# What makes a nanobody suit this DUF1488 protein? A walk through the mutations

The target is a DUF1488 family protein from Burkholderiaceae (the sequence may be just one domain of it), and the binder is a nanobody.

Target sequence: MDSTVDSVTGEQIQFTPAIYSEDDGVLFSAYDTSFGYHAFALSYEAACEHLGARNQEREQVLLAFQLNHPRIARAIRTKALPADGRRVVLEAADFA

Starting nanobody: EVQLVESGGGLVQAGGSLRLSCVASGIGGGLPMTAWYRQPPGNERDWVATIFGDTTIFADSVKGRFTVSRDNAKNTLYLQMNSLEPEDTATYYCWDNLREIWGQGTLVTVSS

This is the structural model for those sequences.
């Protein structure tokens, strides 16, 4: 039961479907009018520690990604996005 | 070990069309999450289009003029560019999110 304030920031991040990567976490990209398009990885630690995955198995981490778009969007907004388009990793600390 | 090679760039008149290819060479999976970027002369690299599975998305500046397709058997991503404008002049790059690699780029010059 999460009582965090629902505020409208004036934009909505759109997410691609995600890919499970054994070595790199949950790979996805996001699009928003403010930053355009950028590539991301959700770390296994973040998925398990903050997003409800029971373990690092494909089904668990993909479901954690699918069910937590608002929290992932908030984490994205805290990250510096490199101009060269390199993938940004969302770590557990990004969900504090 | 895995390389992306873009091709198909060149000089084209405004209003014309051009098709770029990005071929992934090497042993491994296909191109599950791949994007086109472009770098206009003297400017930063800008995102152009992305394909992931059956999903495609485009930058607003090219929406309606560019399309993306993929031939998985050939590990090739295509960018079809129509109604080209001088502002589309740039070096076009293919990007593979899974492997974090860029191609070498292919130059597109659109003359008036």

Numbering is sequential along each chain, so it won't match the usual antibody schemes. Both the structures and the rankings below were computed; nobody measured binding.

## The site

The target offered a strand surface with greasy residues (I19, L27, F28), some polar or aromatic ones (S29, Y31, Y37), and loops around T16-P17 and D84-R87. In the starting model, binder P32 and M33 (CDR1) and F52 (CDR2) covered target I19. Binder T50 hydrogen-bonded to target Y37, and I57 lay against target Y31. In CDR3, binder N97 and E100 both engaged target R87, E100 through a salt bridge.

Each design below was made from the current lead, meaning the best design up to that point.

## P32H and M33L

This design ranked about level with the start, so the starting nanobody stayed the current lead. Both mutations were in CDR1. Binder P32 had rested on target I19, and H32 did the same. M33 had covered target I19 and F28; L33 kept both and also reached T16 and L27. Swapping one greasy side chain for another probably changed little in kind, which would fit the flat result.

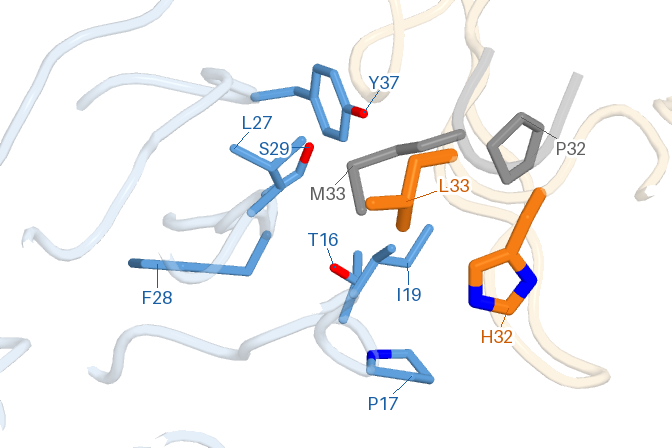
Close-up of P32H and M33L (old side chains gray, new ones orange, target residues blue), with target I19, L27 and F28 among those drawn. Dashes in these pictures mark polar contacts in a single prediction; the text follows the consensus of the predictions, so the two can differ.

## T55L and N97E

Together these made a superior design by the score, and it became the current lead. In CDR2, T55 had only grazed target P17, and L55 made similarly light contact with T16 and Y31. The larger shift was in CDR3. N97's side chain had hydrogen-bonded to target R87, while E97's bonded to target S29 and Y37 instead; the backbone bond to R87 remained. An acidic side chain pairs well with hydroxyl groups, which may have helped, but the two mutations were not separated.

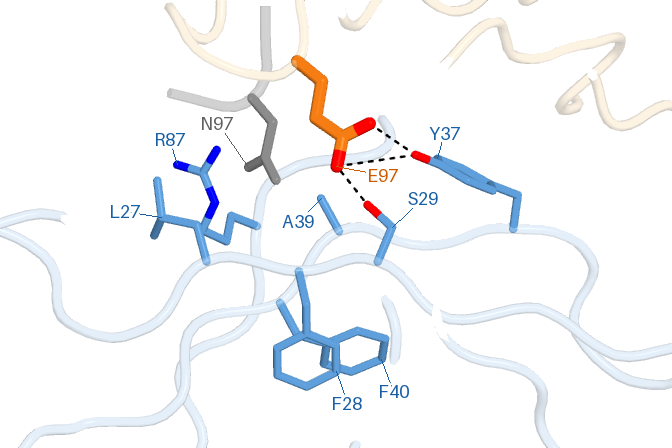
Close-up of N97E, with target S29, Y37, A39 and R87 among the residues drawn.

## F52W

The predicted effect of this single CDR2 mutation was positive, and W52 was carried forward. F52 had sat against target T16 and P17. W52 kept those contacts, spread onto I19, F28 and S29, and added a side-chain hydrogen bond to the backbone of P17. Tryptophan is larger than phenylalanine and has a polar N-H, so it could plausibly both cover more surface and make that bond.

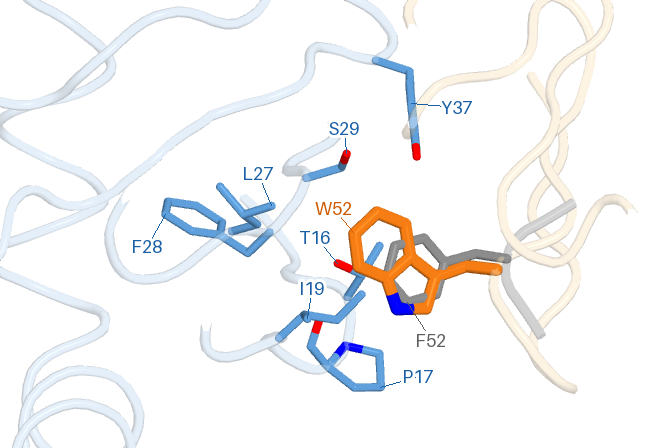
Close-up of F52W, with target T16, P17, I19, F28 and S29 among the residues drawn.

## L55R and E100R

Predicted affinity decreased sharply, and the current lead stayed as it was. L55 had lightly touched target T16 and P17, and E100 had formed the salt bridge with target R87. With both arginines in place, the model could not settle on a reliable arrangement, so there were no new contacts to interpret. R100 would put a positive charge near the positive R87, a likely problem, though this pair could not show which mutation did the harm.

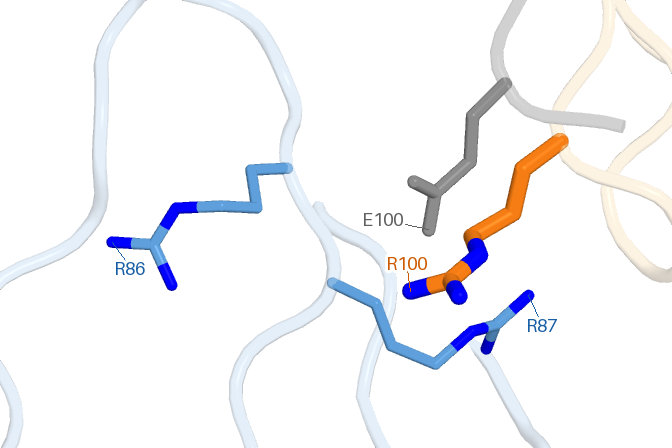
Close-up of E100R, with target R86 and R87 drawn.

## G53L

This one was a near tie, and the current lead was kept. G53, in CDR2, had made no lasting contact with the target, and L53 only brushed I19. Next to it, W52 exchanged its packing on target S29 for a hydrogen bond to the same residue and also touched A18. A light greasy contact probably added little by itself.

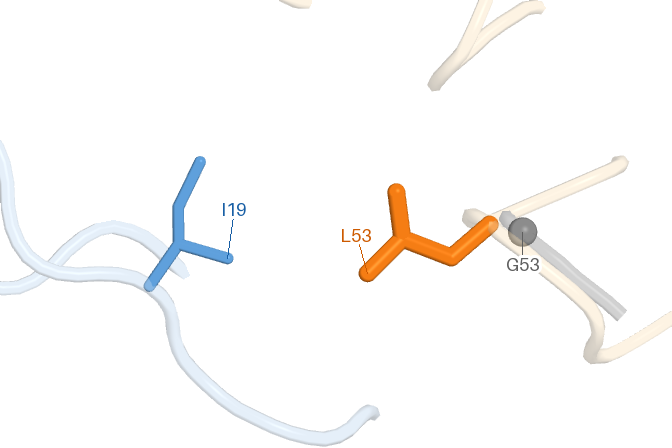
Close-up of G53L, with target I19 drawn.

## G30P and W52E

The modelled interaction became far weaker, so neither mutation was kept. G30, in CDR1, had no steady contact to lose. W52 had a lot: packing across target T16, P17, I19, F28 and S29, plus the bond to P17's backbone. No dependable complex came out of the prediction. Replacing a broad aromatic with a smaller, charged side chain on a largely greasy patch is a likely cause, but G30P may have contributed.

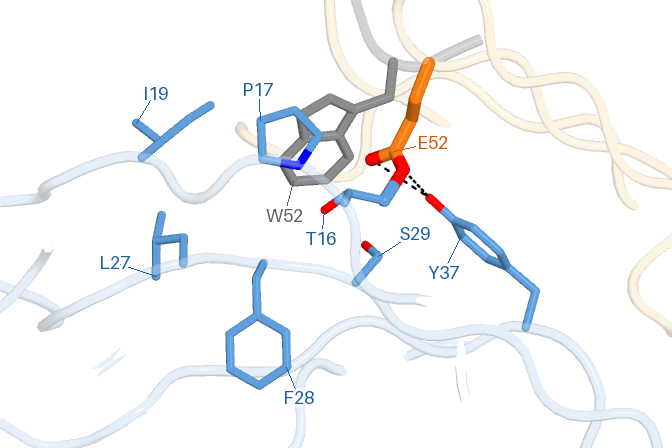
Close-up of W52E, with target T16, P17, I19, F28 and S29 among the residues drawn.

## E100L

By the score, this design was inferior to the current lead, which stayed in place. The CDR3 mutation removed the salt bridge to target R87, leaving L100 to pack against that residue. Leucine can offer neither charge nor a hydrogen bond, which probably explains the loss beside an arginine.

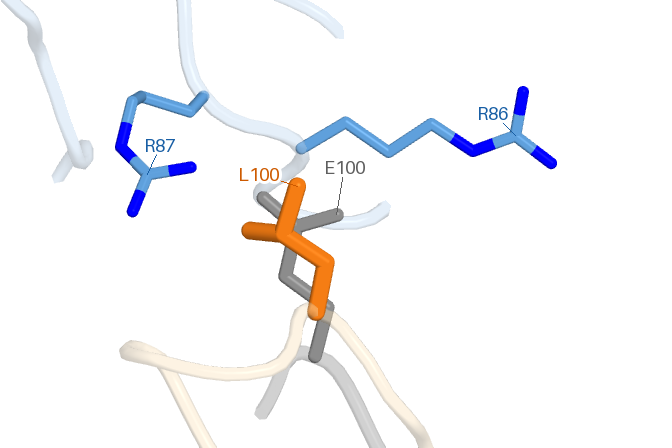
Close-up of E100L, with target R86 and R87 drawn.

## L55R

Tested alone, L55R ranked far lower, and the current lead did not change. The leucine had made only slight contact with target T16 and P17, yet with arginine the model again lost any trustworthy placement. A long, charged side chain seems a poor fit here. This also showed that L55R was enough by itself to cause a large drop, so the earlier pair says little about E100R.

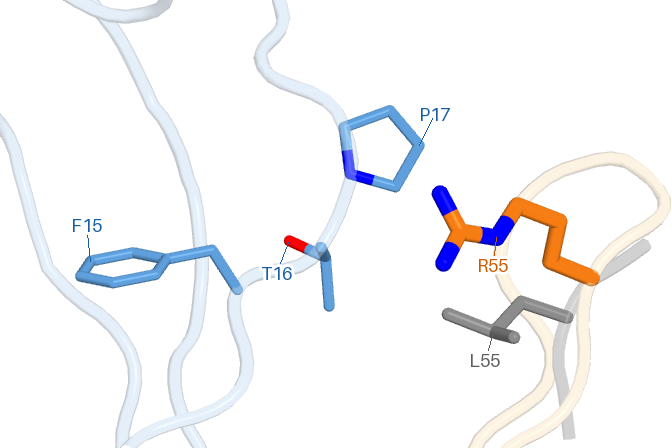
Close-up of L55R, with target F15, T16 and P17 drawn.

## I57Y and L98V

This pair ranked lower, and the current lead was retained. In CDR2, I57 had packed on target Y31; Y57 turned up against T16 instead. In CDR3, V98 kept L98's light touch on target L27 and R87 and also grazed I19. Elsewhere, W102 lost a hydrogen bond to the backbone of target D84. The lost Y31 contact and the lost bond are both plausible reasons, and the pair does not separate them.

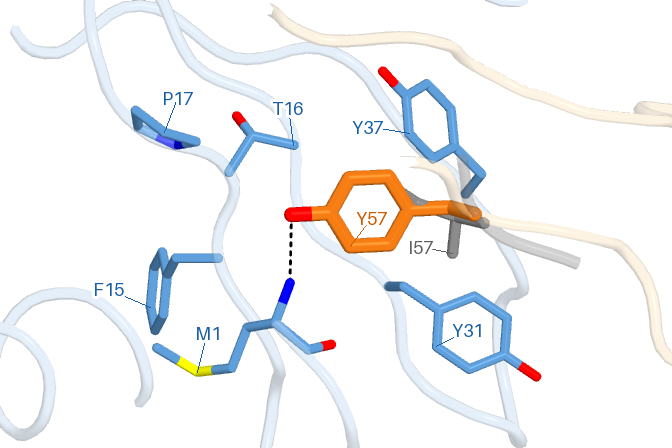
Close-up of I57Y, with target T16, P17, Y31 and Y37 among the residues drawn.

## I57V and L98M

Predicted affinity decreased here too, and the current lead held. V57 still packed on target Y31, and M98 packed on L27, which L98 had only grazed. On contacts alone this looked no worse, so they don't explain the result. Valine is smaller than isoleucine and may have filled the space less well, but that is a guess.

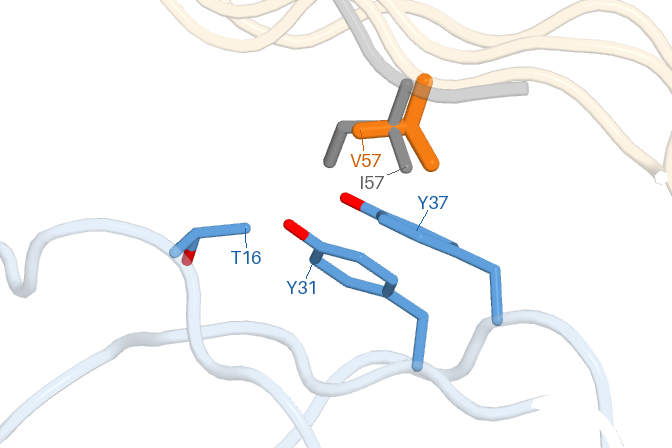
Close-up of I57V, with target T16, Y31 and Y37 drawn.

## E100Q

This design ranked higher and became the current lead. The salt bridge to target R87 was gone. In its place, Q100's side chain hydrogen-bonded to R87's backbone and packed against the residue. Glutamine is neutral but still polar, so it could keep a hydrogen bond where leucine could not. Why that should beat a salt bridge is not clear from the contacts.

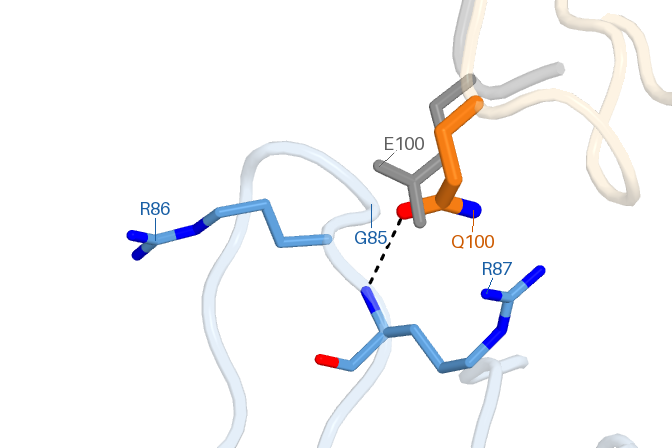
Close-up of E100Q, with target G85, R86 and R87 drawn.

## M33G and G53L

The pair was superior by the score and was carried forward as the current lead. M33 had packed on target I19, and G33 touched nothing steadily. L53 now packed on I19, as did P32. T50 hydrogen-bonded to target Y37 and W52 to target T16, although W52 gave up packing on P17 and S29. Removing the bulky methionine may have made room for the others around I19. G53L alone had been a near tie, but M33G was never tested alone.

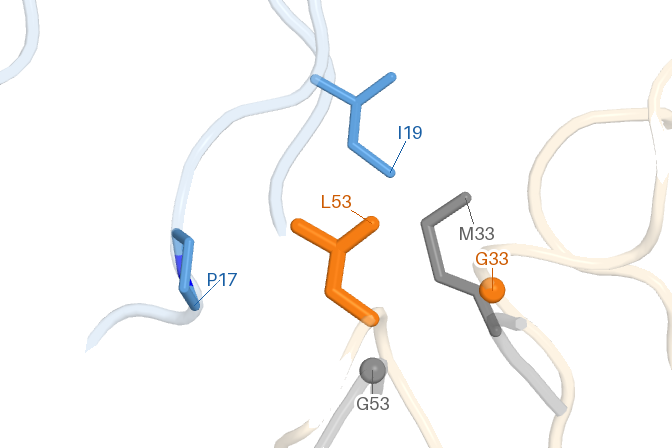
Close-up of M33G and G53L, with target P17 and I19 drawn.

## L53D and L55N

The predicted effect was strongly negative, and the current lead stood. L53 had packed on target I19 and L55 on T16. With the two polar replacements, no reliable complex was predicted. Aspartate's charge probably sits badly against greasy I19, though the mutations were not tested apart.

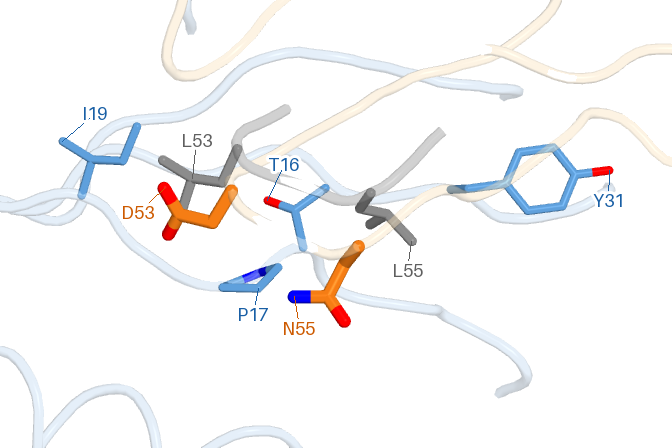
Close-up of L53D and L55N, with target T16, P17, I19 and Y31 drawn.

## L55I and L98F

This design ranked far lower and was dropped. L55 had packed on target T16. L98 had packed on I19 and L27, and its backbone had bonded to R87. The model found no dependable arrangement. Phenylalanine's extra size may have been too much at position 98, but this pair alone could not settle it.

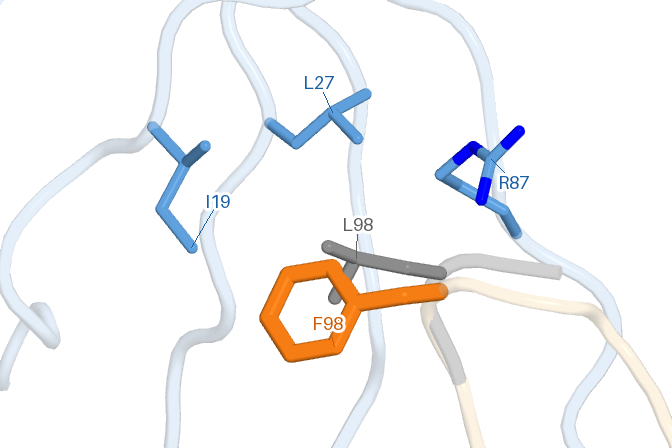
Close-up of L98F, with target I19, L27 and R87 drawn.

## L55R, tried on the newer lead

The modelled interaction again got much weaker, and the current lead was unchanged. L55 now packed properly on target T16, and arginine once more left no trustworthy placement. The same mutation failed by a wide margin in two backgrounds, which strengthens the inference that a long, charged side chain does not suit this spot.

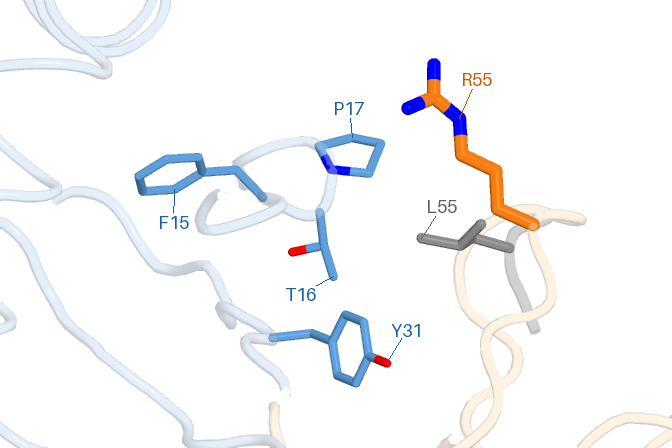
Close-up of L55R on the newer lead, with target F15, T16, P17 and Y31 drawn.

## P32D and L55I

The score barely separated this design from the current lead, which was kept. D32 only grazed target I19, where P32 had packed, and I55 lightly touched T16 and P17. Isoleucine is as greasy as leucine and similar in size, which may be why it was tolerated. That shifts suspicion for the earlier L55I and L98F result towards L98F.

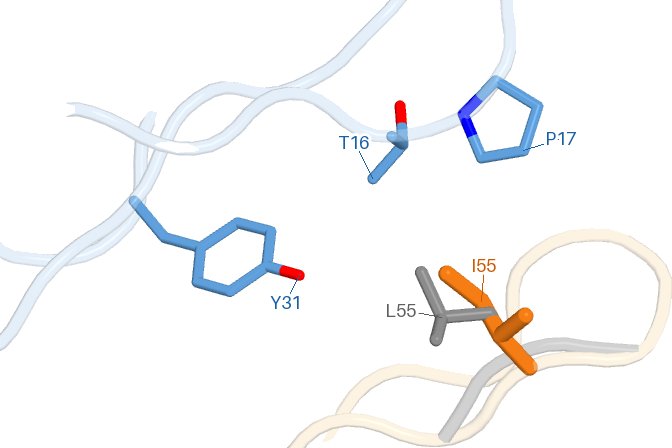
Close-up of L55I, with target T16, P17 and Y31 drawn.

## T50V and L53F

Predicted affinity fell a long way, and the current lead stayed. V50 still packed on target Y37 but lost T50's hydrogen bond to it, since valine has no polar group to offer. F53 kept the packing on I19. The missing bond is the clearest candidate, yet the contacts hardly account for so large a drop.

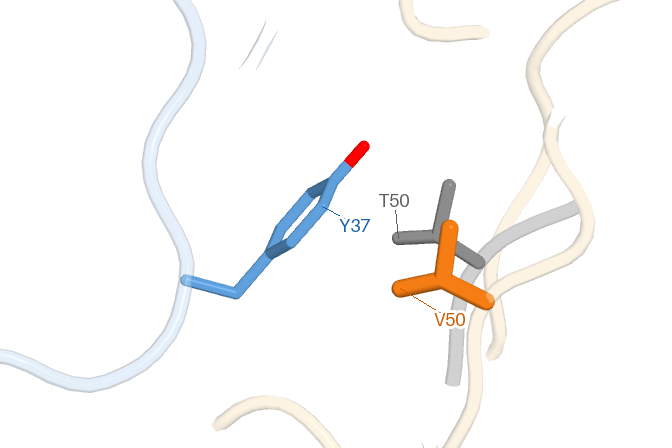
Close-up of T50V, with target Y37 drawn.

## W95H and Q100Y

This CDR3 pair was inferior by the score and was not adopted. W95 had packed on target G85 and hydrogen-bonded to its backbone; H95 did neither steadily. Y100 packed on R86 and lost Q100's contacts with R87. E97 also lost its bond to S29. Losing several polar contacts at once probably hurt, with no way to divide the blame.

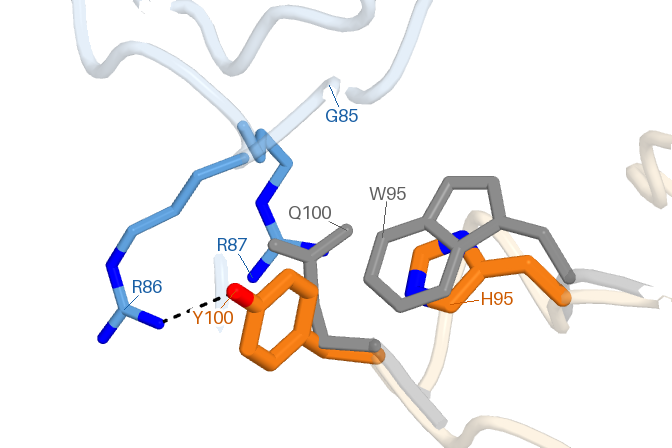
Close-up of W95H and Q100Y, with target G85, R86 and R87 drawn.

## The best design

The overall best was the M33G and G53L design, which also carried T55L, N97E, F52W and E100Q. It ranked far better than the start, and its interface was predicted with confidence.

Final nanobody: EVQLVESGGGLVQAGGSLRLSCVASGIGGGLPGTAWYRQPPGNERDWVATIWLDLTIFADSVKGRFTVSRDNAKNTLYLQMNSLEPEDTATYYCWDELRQIWGQGTLVTVSS

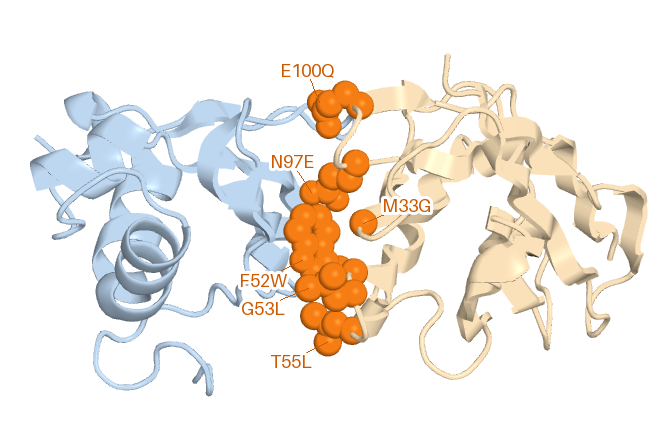
The whole final complex, with the target pale blue, the binder pale orange, and the side chains that differ from the start shown as orange spheres.

## What this target wants from a binder

The predictions favor a large aromatic at binder position 52, where tryptophan beat phenylalanine over target T16, I19 and F28. Position 55 wants a medium greasy side chain: leucine served, isoleucine was tolerated in one pair, and arginine failed twice. Leucine at 53 suits target I19, most clearly alongside glycine at 33.

Around the greasy patch, polar groups matter. Threonine at 50 and glutamate at 97 both bond to target Y37, though each was tested only within a pair. Near target R87, position 100 favors a neutral, polar glutamine over glutamate, and leucine did worse than glutamate.

The predictions advise against charge at 55, and probably at 52 and 53. Changes at 57, 95 and 98 also look risky, but those verdicts all come from paired mutations and remain tentative.